Predicted effects of mutations in a minibinder against MPN domain-containing protein

The target was MPN domain-containing protein.

Target sequence: MNPHAVVHPREVFKSALTCSAVSIIAVHNHPSGDPRPSPEDKSMTQKLYVCGDFLGIKVMDSIIIGHRSFYSFREGRVRKVEESAGEEEQTGSGKNQLG

Starting binder: MAKKAKNGHPRVLDIFKVKPTGKKEMEDDFLAYAEVLKRAIKKFGPENLLVIMTPKESKQLLKAAKKLGLDKKYEFKVDKKGNIRPKKKPKKKQ

Computed backbone of the complex, before any changes:
Amino acid sequence: MNPHAVVHPREVFKSALTCSAVSIIAVHNHPSGDPRPSPEDKSMTQKLYVCGDFLGIKVMDSIIIGHRSFYSFREGRVRKVEESAGEEEQTGSGKNQLG
Amino acid sequence: MAKKAKNGHPRVLDIFKVKPTGKKEMEDDFLAYAEVLKRAIKKFGPENLLVIMTPKESKQLLKAAKKLGLDKKYEFKVDKKGNIRPKKKPKKKQ
């Protein structure tokens, strides 16, 4: 049993190639519930970006799932999940949230 | 860069499933997956996404998506492998 649930580029791109994807978002979780990247996660994510560039399958983001939260490598920060309390007021503030 | 193809989705963004381990109540983890899906749909459009999951995981993801209200704007077609394709709901015009 592998105690570290790190997404290896081989498995990520195997799926992407099978589906003929032109780009991907890679997602994995930390069983601890803490989505902050380890140094090993950072190294593996770097490998994903390099492999994607060589394969012509751009890695748009790499995401680590935690308890009601996630870390986005593209944004460089943790985001919390909030249950929707009102969806009607989105009319007016079009801030970019991924970039 | 690749151009859009007819009858297809020339830009397929995979959201690879996460293998939950160690947690007994994994439903809250699927809320985070659903938030990521919501952001991907918003950025790239539902027609350009294919979510790769197993049937068990897709059921949990869609439950979480409903809690986030995604089912108000989008439909989610699930195939026999559990893979999910988002689709805009028709809007009433006029």

No binding measurements underlie this account; all structures and outcomes were predicted.

The first candidate carried R39A in the binder's first helix, where Arg39 lay against target Phe70 and Leu98, near the like charge of target Arg79. The predicted effect on binding, judged against the starting design, was neutral, and that design remained the incumbent. Ala39 made no lasting contact, so relief of repulsion may have offset the lost packing.

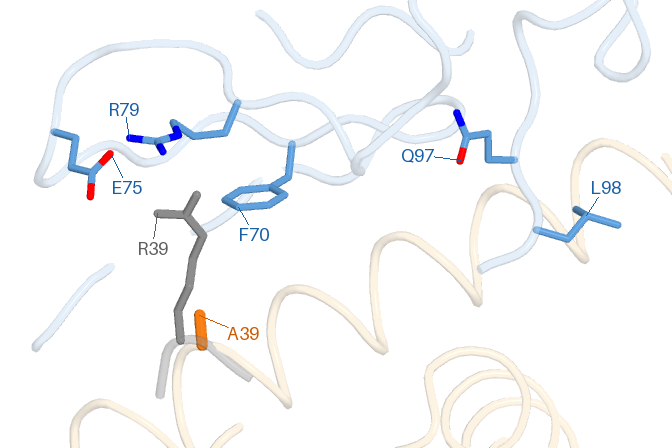
R39A (old side chain gray, new orange) with target residues in blue, including Phe70, Arg79 and Leu98. Only one of the repeated predictions is pictured each time, with dashes for its possible hydrogen bonds; some don't hold up in repeat predictions, and the text doesn't count them.

E35P replaced a glutamate in the same helix that rested on target Phe70 and Val81. With it in place, predicted binding was far weaker than for the incumbent. The binder could not be placed reliably, probably because proline, lacking a backbone amide hydrogen, disrupted the helix.

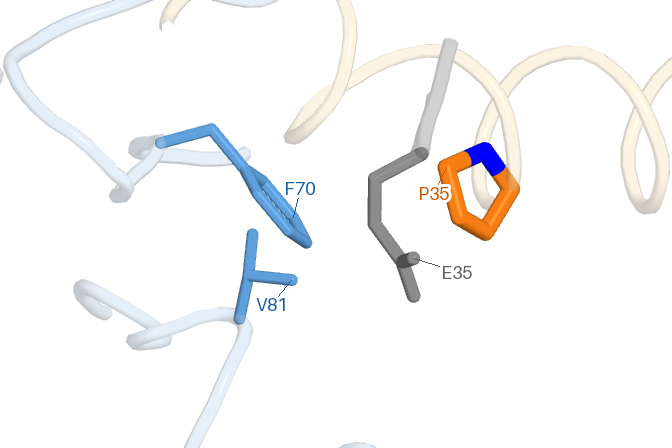
E35P with target Phe70 and Val81.

F16L, K19N and E35Y were tested together. Binder Phe16, in the first strand, contacted target Val12, Ser15, Ala16 and Ile24; loop residue Lys19 had no regular partner; and Glu35 met target Phe70 and Val81. Taken as a set, the mutations appeared binding-neutral in the prediction and were not kept. Leu16 formed a backbone hydrogen bond with target Val27, Asn19 grazed the target, and binder Ala32 lost contact with target Ser69. Tyr35 kept both partners, suggesting that this position did not require a negative charge.

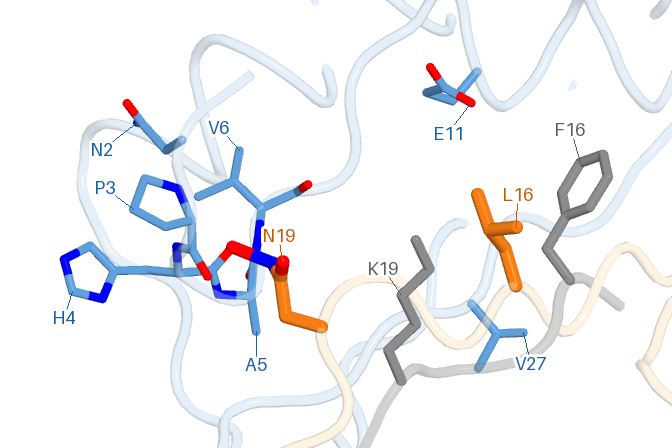
F16L and K19N with target residues including Ala5, Val6, Glu11 and Val27.

D28S, E35G and F44E all fell in the first helix. Asp28 contacted target His67 and formed a salt bridge with target Arg68, Glu35 met target Phe70 and Val81, and Phe44 covered target Met60. Introducing the three was predicted to lower binding. In a different pose, Ser28 and Gly35 were disengaged, while Glu44 retained target Met60 and bonded to target Ser23 and Lys58. Lost contacts and glycine's poor helix propensity may have outweighed these gains.

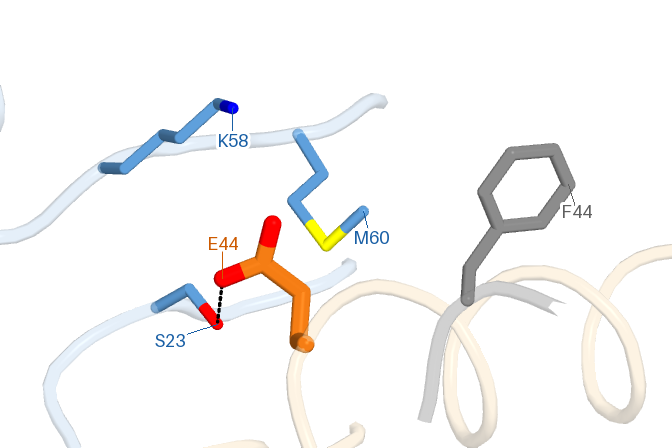
F44E with target Ser23, Lys58 and Met60, the old binder superposed on the new pose.

Another candidate combined V12T, D29N and E35R. Binder Val12, in the first strand, touched target Ala21; in the helix, Asp29 brushed target Ile65, Gly66 and His67, and Glu35 met target Phe70 and Val81. This sequence was predicted to bind far more loosely. No dependable pose emerged, so contacts could not explain the loss or assign it to one mutation.

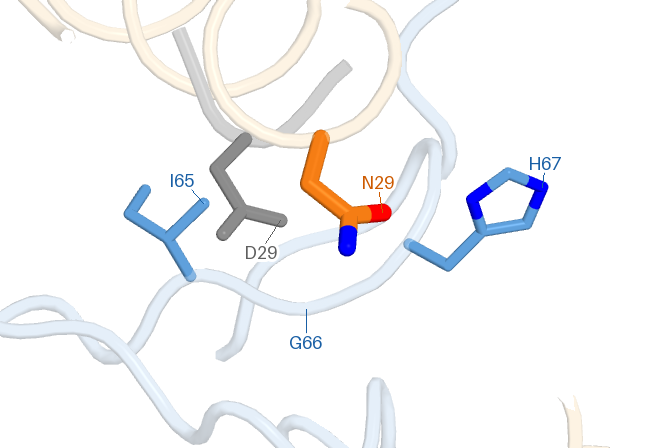
D29N with target Ile65, Gly66 and His67.

T21W enlarged a binder loop residue that sat against target Pro31. Its computed effect on binding, relative to the incumbent, was neutral, and it was not retained. Trp21 still met Pro31, and binder Lys43 no longer lay near target Arg74. The larger ring apparently found little more to grip.

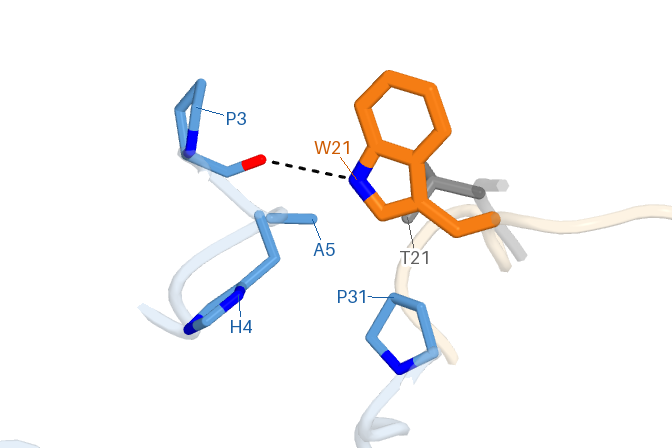
T21W with target Pro3, His4, Ala5 and Pro31.

I15Q changed a first-strand isoleucine that leaned on target Val27. With glutamine there, modelled binding was much weaker than for the incumbent. Gln15 held no stable contact and the binder took a different pose, suggesting that a nonpolar side chain here anchored the strand.

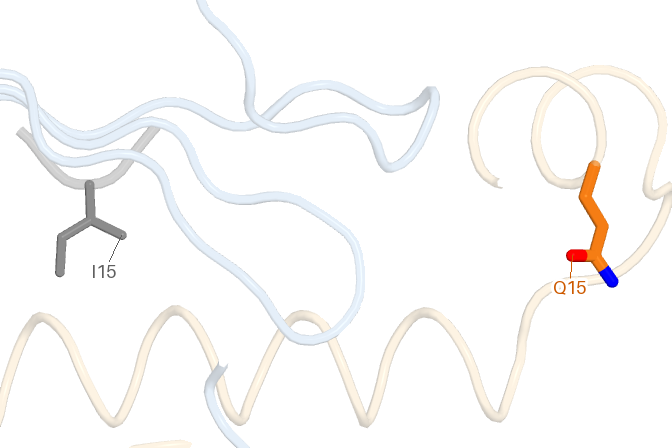
I15Q, the old binder superposed on the new pose, with no target residue near enough to draw.

L13Y, A32K and E35W enlarged strand residue Leu13, which touched target Ser23, and helix residues Ala32, beside target Ile65 and Ser69, and Glu35, beside target Phe70 and Val81. Taken together, they appeared in the prediction to disfavor binding strongly. No reliable complex was obtained. Lysine may have been too long for the space around position 32, although no mutation was isolated.

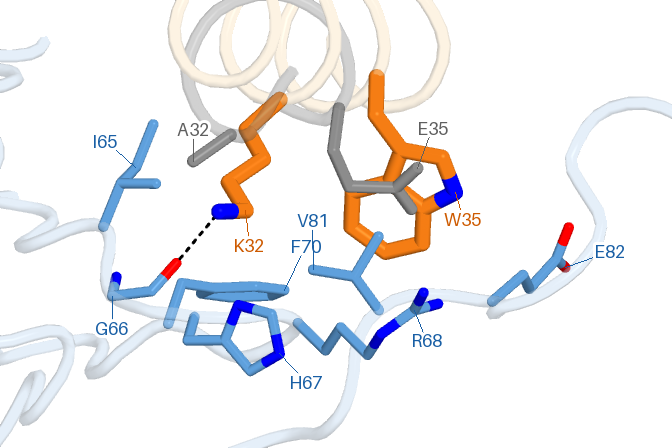
A32K and E35W with target residues including Ile65, Arg68, Phe70 and Val81.

V12S, T21I and R39Y altered the strand contact with target Ala21, the loop contact with target Pro31 and the helix contacts with target Phe70 and Leu98, respectively. Introducing them was expected to lower binding. Ser12 and Ile21 only skimmed the target, whereas Tyr39 hydrogen-bonded to target Asp61 and lay against target Phe70 and Glu75. Looser strand and loop packing plausibly cost more than the tyrosine supplied.

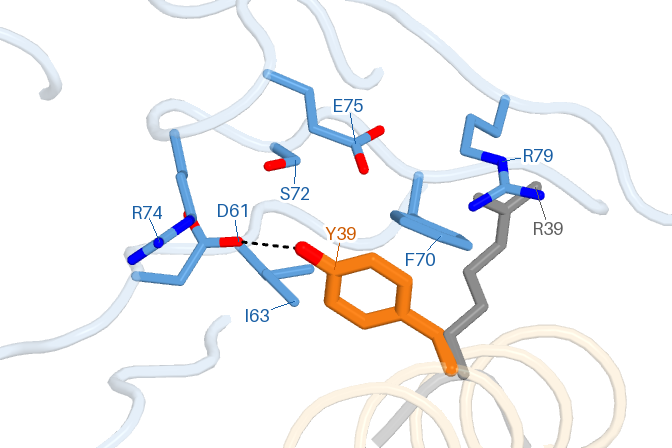
R39Y with target residues including Asp61, Phe70 and Glu75.

Y33F removed the hydroxyl from a first-helix tyrosine lying on target Val27 and Ile65. The resulting sequence bound more loosely in the prediction. The pose shifted, and Phe33 reached target Ile25 and Ile63 as well as the earlier partners. Since wider nonpolar contact did not compensate, the hydroxyl probably helped to position the helix.

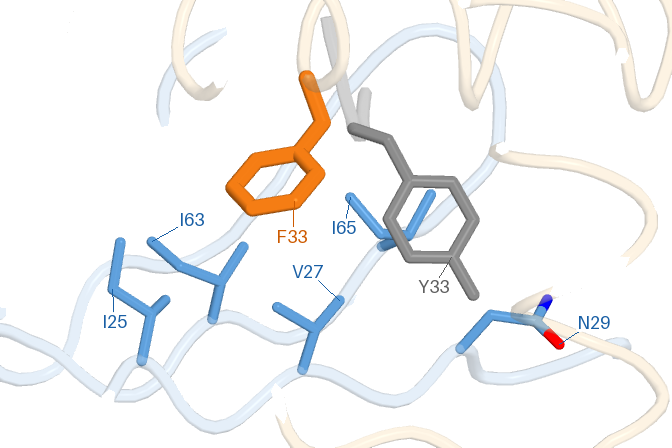
Y33F with target Ile25, Val27, Asn29, Ile63 and Ile65.

L13A, P20R and F44V replaced strand residue Leu13, next to target Ser23; loop residue Pro20, in marginal contact with target Asn29; and helix residue Phe44, over target Met60. Their predicted effect on binding, judged against the incumbent, was a reduction. The binder docked differently, with Ala13 and Arg20 disengaged and Val44 still on Met60. Smaller hydrophobic side chains or a more flexible loop could have been responsible.

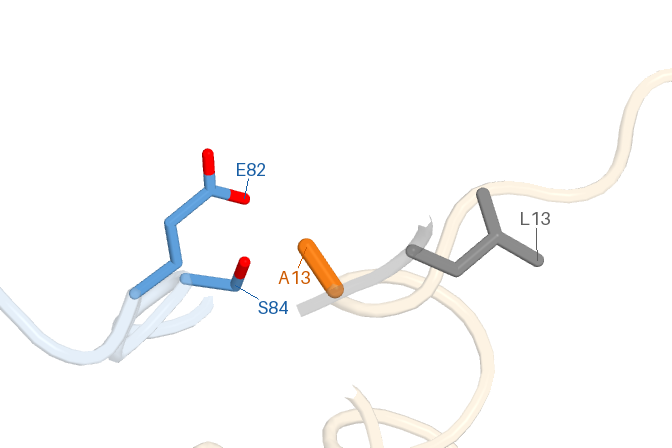
L13A with target Glu82 and Ser84, the old binder superposed on the new pose.

V12M lengthened the binder strand residue that touched target Ala21. With it in place, computed binding was far weaker than for the incumbent. The pose moved, Met12 had no persistent partner, and binder Ala32 parted from target Ser69. A compact, β-branched hydrophobic residue seemed to suit this strand better than flexible methionine.

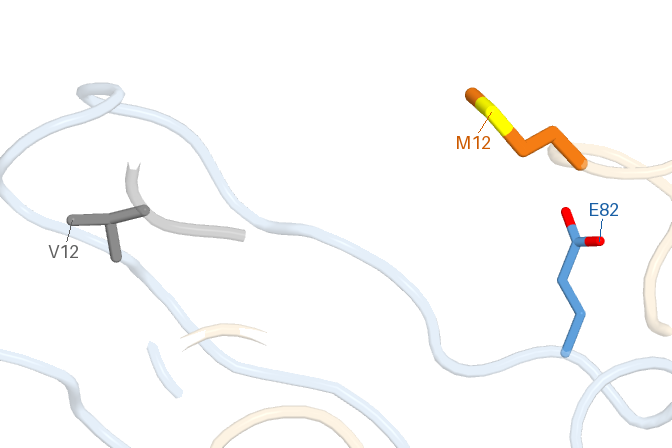
V12M with target Glu82, the old binder superposed on the new pose.

A32S was combined with L49V and L70I. Helix residue Ala32 adjoined target Ile65 and Ser69, while binder Leu49, in the second strand, and Leu70, in a loop, had no regular target contact. As a group, the mutations appeared to favor predicted binding, and all three passed into a new incumbent. Ser32 stayed against Ile65 and hydrogen-bonded to the backbone of target Gly66, Arg68 and Ser69. A small hydroxyl fitting this turn was the likeliest cause, although indirect effects of Val49 and Ile70, still away from the interface, were not excluded.

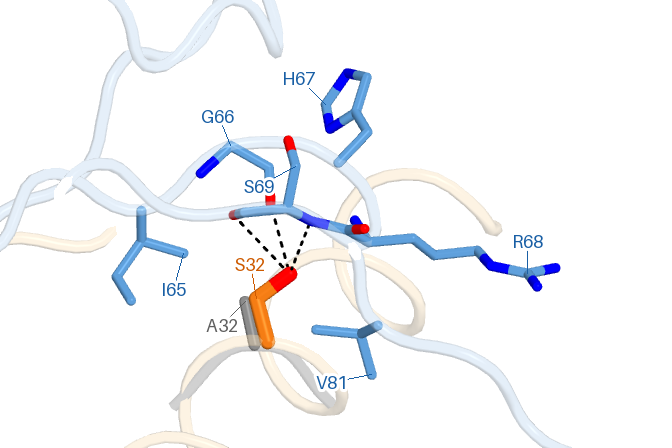
A32S with target residues including Ile65, Gly66, Arg68 and Ser69.

K17T shortened a first-strand lysine that lightly touched target His4, Ala5, His28 and Asn29. Introducing it was predicted to leave binding intact, and the incumbent stood. Thr17 merely brushed target Val27 and Asn29, so neither side chain seemed to contribute much.

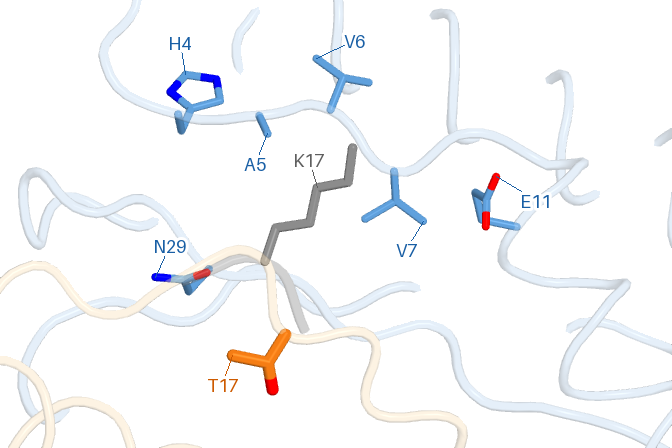
K17T with target residues including His4, Ala5 and Asn29.

D14L replaced a first-strand aspartate that made only glancing contact with target Ile25, Ala26 and Val27. The sequence containing it was predicted to bind more tightly and became the incumbent. Leu14 settled against Ile25 as the pose shifted. Binder Leu13 gained contacts with target Cys19 and Ala21 and a backbone hydrogen bond with target Ser23. In exchange, binder Phe16 lost its backbone bond to target Val27, and binder Phe44 and Leu50 left target Ile25 and Cys19, respectively. Leucine probably suited this nonpolar target strand better than a carboxylate, which is costly to remove from water.

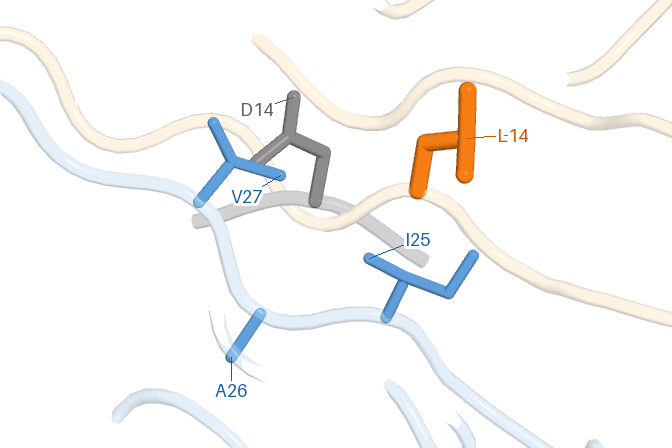
D14L with target Ile25, Ala26 and Val27.

D28E extended a first-helix aspartate that contacted target His67 and Arg68, holding the latter by a backbone hydrogen bond and a salt bridge. Its modelled effect on binding, against the incumbent, was neutral, and it was not adopted. Glu28 preserved the packing and backbone bond but not the salt bridge, and binder Val12, Thr21 and Ser32 also shed contacts. The salt bridge therefore seemed dispensable.

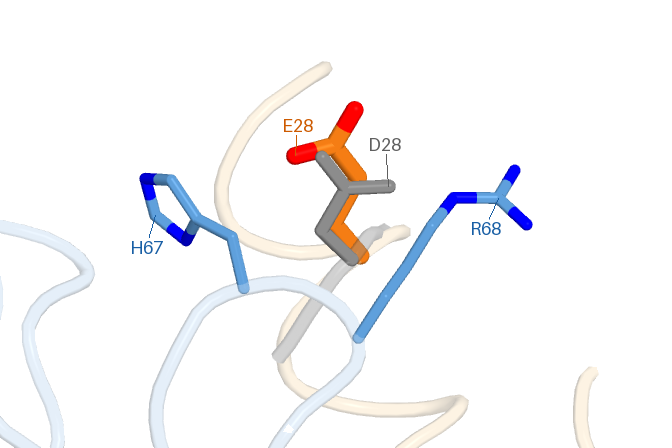
D28E with target His67 and Arg68.

The best design overall carried D14L, A32S, L49V and L70I. It was predicted to bind better than the starting design, with a confidently modelled interface.

Final binder: MAKKAKNGHPRVLLIFKVKPTGKKEMEDDFLSYAEVLKRAIKKFGPENVLVIMTPKESKQLLKAAKKLGIDKKYEFKVDKKGNIRPKKKPKKKQ

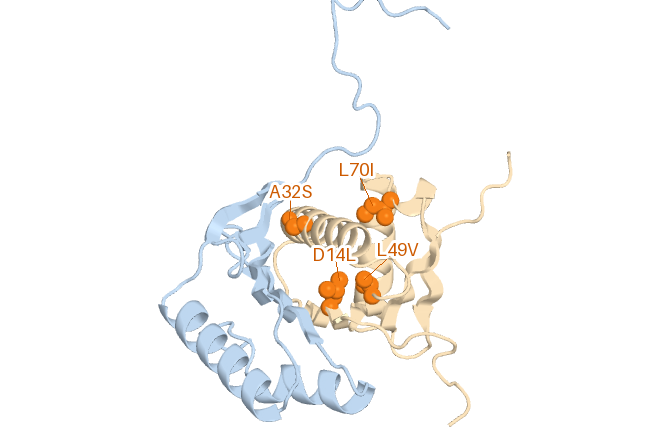
The final complex, with the target pale blue, the binder pale orange and side chains differing from the start as orange spheres.

Overall, the predictions favored a hydrophobic binder strand paired, backbone to backbone, with target Ser23 to Val27. Its preferred residues were compact valine at position 12, leucine at 13 and 14, and isoleucine at 15. In the final model, binder Ile15 occupied the patch of target Val12, Ser15, Ala16 and Ile24 first held by binder Phe16, which now lay on target Val27.

In the binder's first helix, they favored a small hydrogen-bonding residue at 32 and tyrosine at 33, which hydrogen-bonded to target Asn29 in the final model. Binder Val36 covered target Ile63 and Phe70, and binder Phe44 covered target Met60, although neither was tested alone. Either acidic residue served at binder position 28, and positions 17, 21 and 39 each tolerated a substitution.

The predictions argued against proline at binder position 35, methionine at 12, glutamine at 15 and removal of the Tyr33 hydroxyl. Less certainly, because the evidence came from combined mutations, they also disfavored polar residues at 12, a long side chain at 32, glycine at 35 and replacement of Leu13 or Phe44.